# Nanobody replacements against a pyrroloquinoline quinone biosynthesis protein

The target, a bacterial pyrroloquinoline quinone biosynthesis protein: MKRNSDFMLRDIAGEVVLVPTGQATQQFNGLITLNEVAAFIWKNLDEAGTREQLVKMILDEFEVDQKTAEADVDGFINALKEHDMIVE

The starting nanobody, numbered sequentially along its chain: QVQLVESGGGLVQAGGSLRLSCAASGRTFEDGIMGWFRQAPGKERDIVAAILRSRSGPYYADSVKGRFTISRDNAKNTVYLQMNSLKPEDTAVYYCNAARNLNARDSDPGSWGQGTQVTVSS

Every structure and outcome here is a prediction, with no binding measurement behind it.

## The CDR3 tip and the target's helices

The binder's A104, in CDR3, rests against the target's helical D72, G75 and F76. Does A104→Y compromise binding relative to the starting design? Yes, it is predicted to, and the mutant is set aside. Its position on the target becomes uncertain, perhaps because an aromatic ring needs more room than a methyl group.

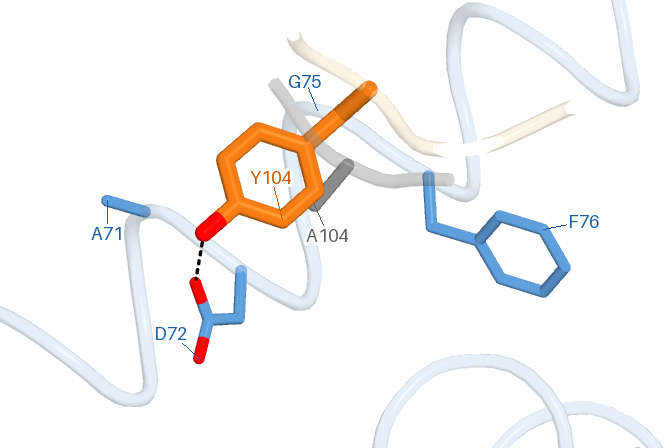
A104→Y beside the target's D72, G75 and F76, with the old side chain gray, the new one orange and target residues blue. Throughout, dashed lines are the polar contacts of just the one model drawn; the text follows the consensus of the predictions, so the two can differ.

Also in CDR3, N103 touches the target's N35, and R105 forms a salt bridge with its D72. Should we expect N103→F/R105→Q to leave binding intact, or change it? Change it, much for the worse in the prediction. No reliable arrangement emerges. Glutamine cannot supply arginine's charge, though the added ring may also be responsible.

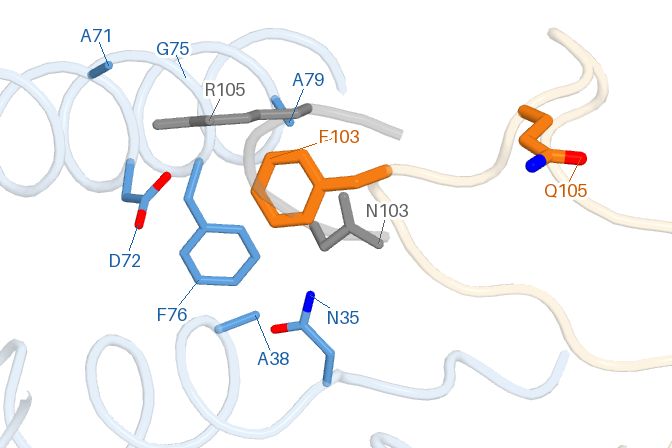
N103→F/R105→Q laid onto the earlier design's pose, near the target's N35, D72 and F76.

## CDR2 and the CDR3 stem

The binder's Y59, in CDR2, lies against the target's R10. N97, in CDR3, touches the target's G30 and hydrogen-bonds to its L31 backbone. How does binding shift, if at all, with Y59→E/N97→L? It is predicted to fall sharply. The mutant finds no settled placement. Glutamate might seem suited to R10, but an aromatic surface is gone, and leucine's side chain cannot hydrogen-bond.

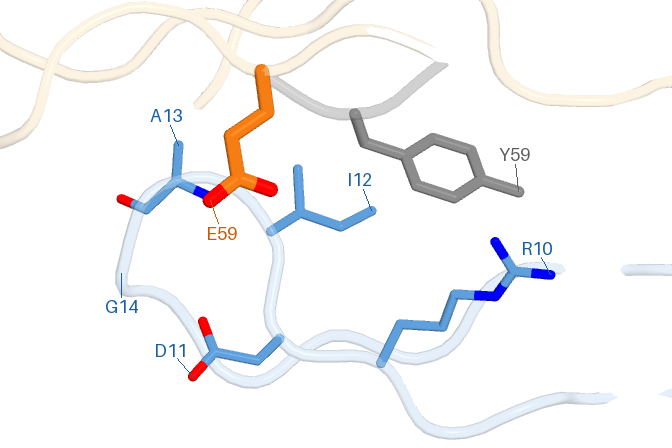
Y59→E near the target's R10, D11 and I12.

Does Y59→I/N97→I, which removes the same ring and amide, compromise binding relative to the current lead? Yes, heavily, by prediction. The complex is again uncertain. Both mutants suggest that at least one of these original side chains matters, without showing which.

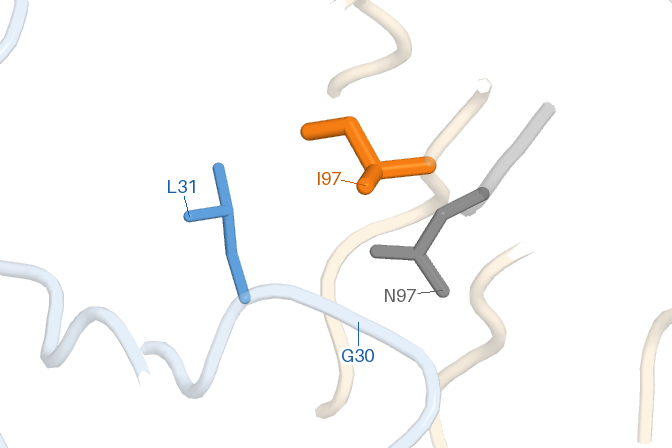
N97→I beside the target's G30 and L31.

In CDR2, G57 grazes the target's I12. R100, in CDR3, pairs its backbone with the target's L31 and T33, contacts I32 and H83, and hydrogen-bonds to H83. Should we expect G57→F/R100→W to preserve binding or alter it? Alter it, with a large predicted loss. No dependable pose remains, and either bulky ring could be crowding the interface.

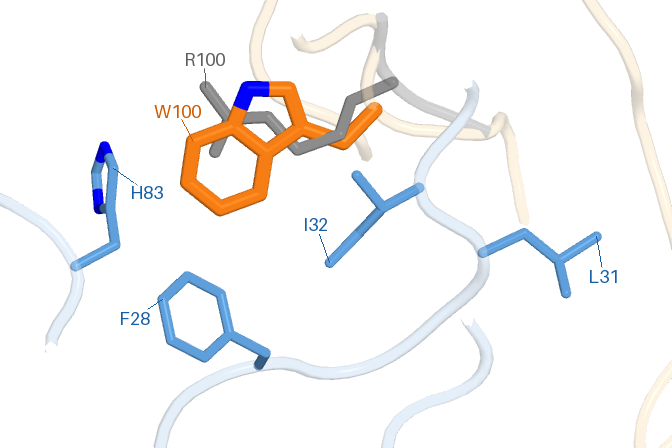
R100→W among the target's F28, L31, I32 and H83.

The binder's S56, in CDR2, only brushes the target's A13, while A104 meets the helix around G75. Which way, if any, does S56→I/A104→H move binding? Steeply downward, as modelled, so the starting design remains the current lead. The placement is unclear. Histidine, like tyrosine, may be too large at 104, although isoleucine could contribute.

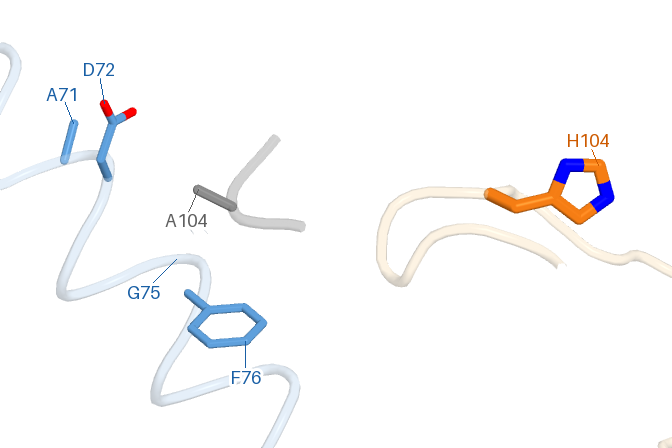
A104→H laid onto the earlier design's pose, beside the target's D72, G75 and F76.

## Along the target's strands and neighboring helices

In CDR2, L52 leans on the target's I12; in CDR3, N101 hydrogen-bonds to its T33. Does L52→V/N101→T compromise binding? No, it is a predicted improvement, and both replacements enter the current lead. V52 reaches the target's I12, A13 and E15, while T101 only skims T33 and the binder's L102 loses contact with F76. The shorter valine may seat CDR2 more snugly, but neither replacement is tested alone.

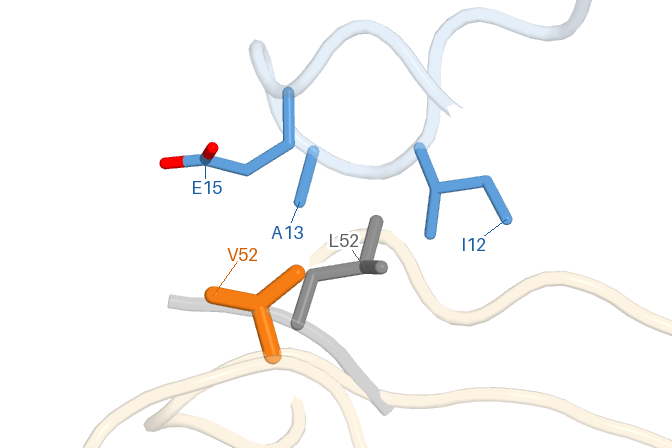
L52→V beside the target's I12, A13 and E15.

In this lead, the binder's A104 contacts the target's D72. Should we expect A104→V to leave binding intact, or change it? Leave it about the same, by prediction, so alanine stays. Valine touches the target's V37, A38, D72 and F76, while the binder's L102 slips away from A79. The site seems to accept a small branched side chain, though extra contacts bring no clear gain.

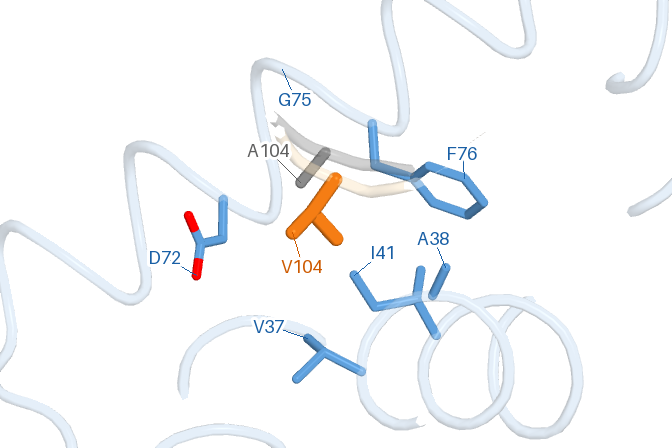
A104→V among the target's V37, A38, D72 and F76.

The binder's G57 lightly touches the target's I12 and A13, and R100 still engages L31, T33, I32 and H83. How does binding respond to G57→P/R100→A? It is predicted to rise, and this mutant becomes the current lead. A100 keeps the backbone hydrogen bonds while giving up I32 and H83, so arginine's side chain appears dispensable. P57 remains peripheral but may stiffen CDR2, where R53 gains a hydrogen bond to the target's A13 backbone. The credit cannot be divided.

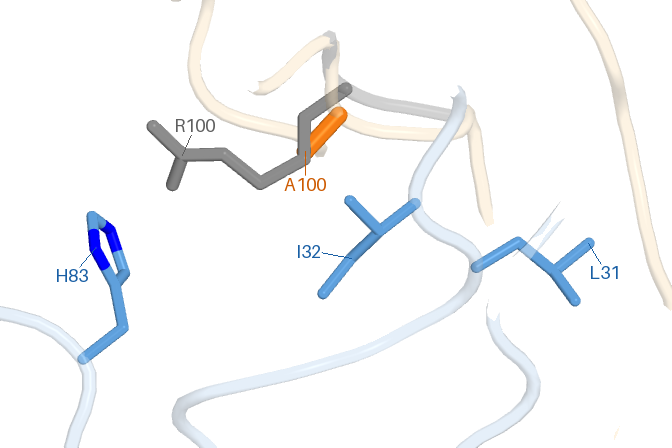
R100→A near the target's L31, I32 and H83.

Besides that hydrogen bond, the binder's R53 makes a salt bridge with the target's E15. L102, in CDR3, nestles among the target's I32, F76, A79 and M85 and pairs with its T33 backbone. Does R53→Y/L102→F compromise binding? Yes, the predicted loss is severe. Y53 makes no lasting contact. F102 keeps I32, M85 and the backbone pairing but trades F76 and A79 for H83. The lost charge, a poorer hydrophobic fit, or both could explain this.

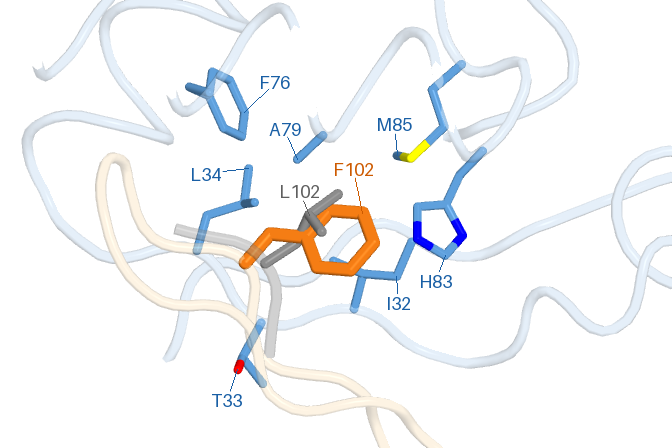
L102→F among the target's I32, F76, A79, H83 and M85.

In CDR1, I33 sits against the target's E15 and T33, while the binder's P57 grazes I12 and A13. Should we expect I33→K/P57→N to maintain binding or change it? Change it, with a large computed decline. K33 adds a salt bridge to E15, and N57 remains marginal. The framework's F37 and R45 lose contacts with the target's P20 and T25, respectively. The new charge pair may not repay the cost of burying lysine or loosening CDR2.

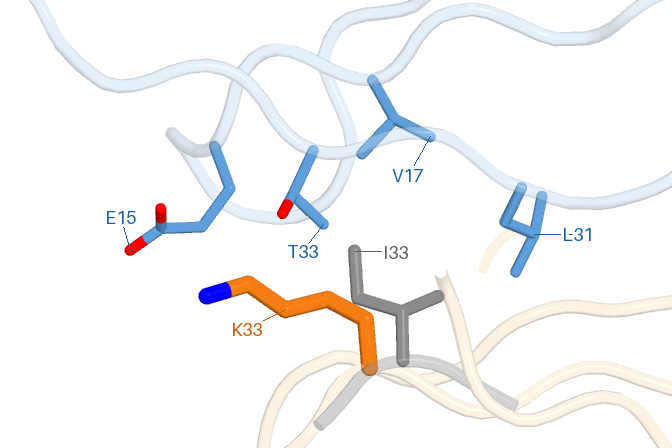
I33→K near the target's E15, V17, L31 and T33.

The binder's A100 holds the target's L31 and T33 through its backbone alone. How does binding shift, if at all, with A100→G? Upward, in the prediction, and glycine joins the current lead. Pairing with both residues persists, although the binder's I33, G100 and T101 each give up a contact with T33, and R45 one with T25. Meanwhile, the binder's F37 gains the target's T25, L102 gains F28, and N97 hydrogen-bonds to the N29 backbone. Removing the methyl group may let these surfaces settle closer.

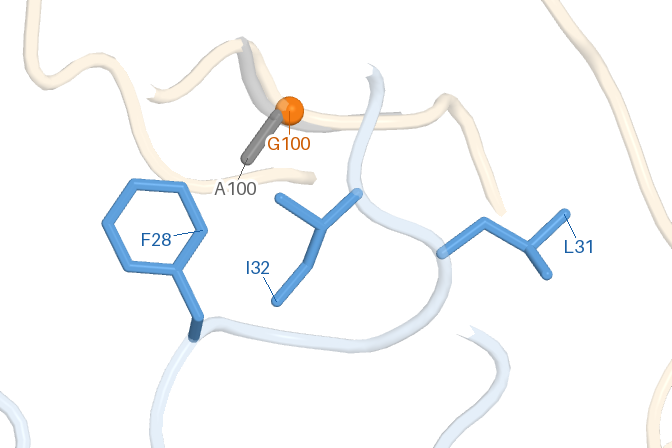
A100→G beside the target's F28, L31 and I32.

## CDR2 and the length of CDR3

The binder's V52 contacts the target's I12, A13 and E15, and A104 contacts D72 and G75. Does V52→L/A104→G compromise binding relative to the current lead? Yes, it is predicted to be much weaker. L52 keeps the same partners, but G104 only brushes G75 and F76, and the binder's R53 loses its hydrogen bond to A13. Leucine may displace CDR2, or glycine may leave the helix poorly covered.

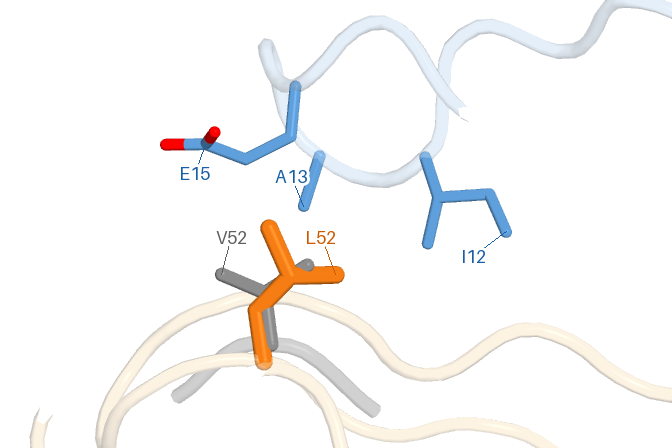
V52→L beside the target's I12, A13 and E15.

The binder's L102 now contacts the target's F28, I32, F76 and M85, while R105 pairs with D72. Should we expect L102→A/R105→S to leave binding intact? No, a large drop is predicted. A102 retains only its backbone pairing with the target's T33, and S105 has no stable partner. Hydrophobic burial and a salt bridge disappear together, and both probably matter.

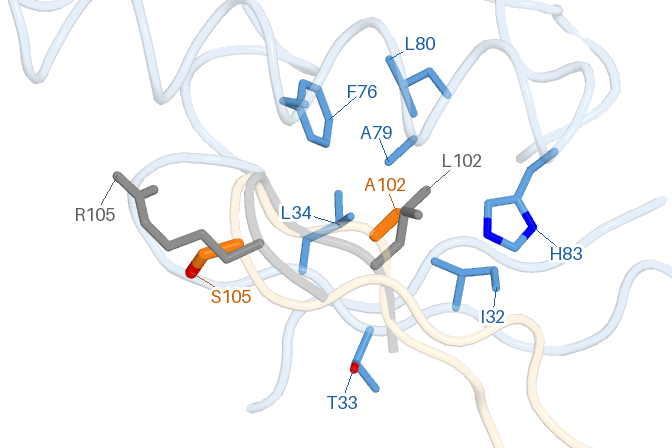
L102→A among the target's I32, T33, F76 and A79.

With the binder's V52 against the target's I12, A13 and E15, and N103 against N35, how does V52→I/N103→L shift binding? Far downward, as modelled. I52 loses I12, L103 only skims N35 and A79, and the binder's R53 again releases A13. CDR2 may fit poorly around a larger residue, or position 103 may prefer a polar one.

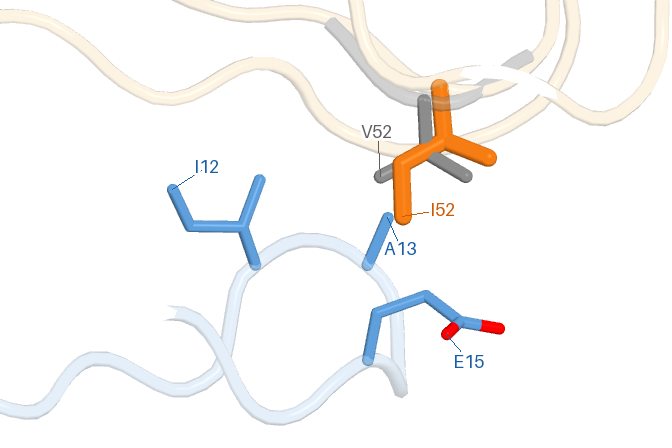
V52→I near the target's I12, A13 and E15.

Late in CDR3, G110 uses its backbone to hydrogen-bond with the target's F28 and N29. Does G110→A compromise binding? Yes, greatly, in the prediction. A110 keeps the F28 bond and touches G30, but loses N29. The binder's N97, S107 and W112 also lose contacts with the target's N29, H83 and T25, respectively. Even a methyl group seems to disturb this close fit.

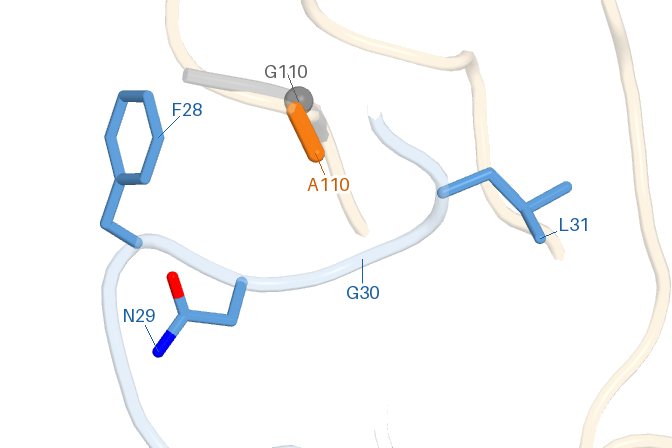
G110→A beside the target's F28, N29 and G30.

## The whole interface

The best design carries L52→V/G57→P/R100→G/N101→T and is predicted to bind far better than the start, with a confidently modelled interface.

Its sequence: QVQLVESGGGLVQAGGSLRLSCAASGRTFEDGIMGWFRQAPGKERDIVAAIVRSRSPPYYADSVKGRFTISRDNAKNTVYLQMNSLKPEDTAVYYCNAAGTLNARDSDPGSWGQGTQVTVSS

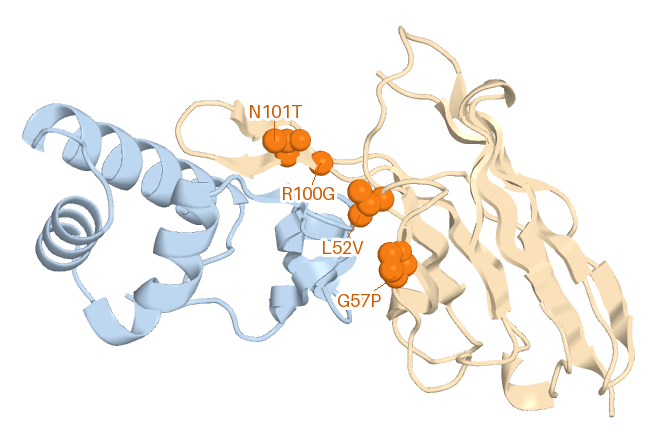
The final complex, with the target pale blue, the binder pale orange and side chains that differ from the start as orange spheres.

The predictions favor a CDR3 whose backbone follows the target from F28 to T33. Glycine does best among the residues tried at binder positions 100 and 110. L102 supplies a medium-sized hydrophobic group among the target's F28, I32, F76 and M85, and position 104 suits alanine or valine against the helices. The framework's F37 and W112 cover the target's T25 and G30.

Paired replacements give less certain support for compact V52 near the target's I12, for P57 and T101, for aromatic Y59 against R10, and for polar N97 and N103. They also favor keeping I33 and the arginines at 53 and 105, which reach the target's A13 backbone and D72, respectively.

The predictions argue against rings at binder position 104 and a side chain at 110, and more tentatively against bulk at 57 and 100 or either shrinking or enlarging L102. An added contact or salt bridge is not enough by itself to improve predicted binding.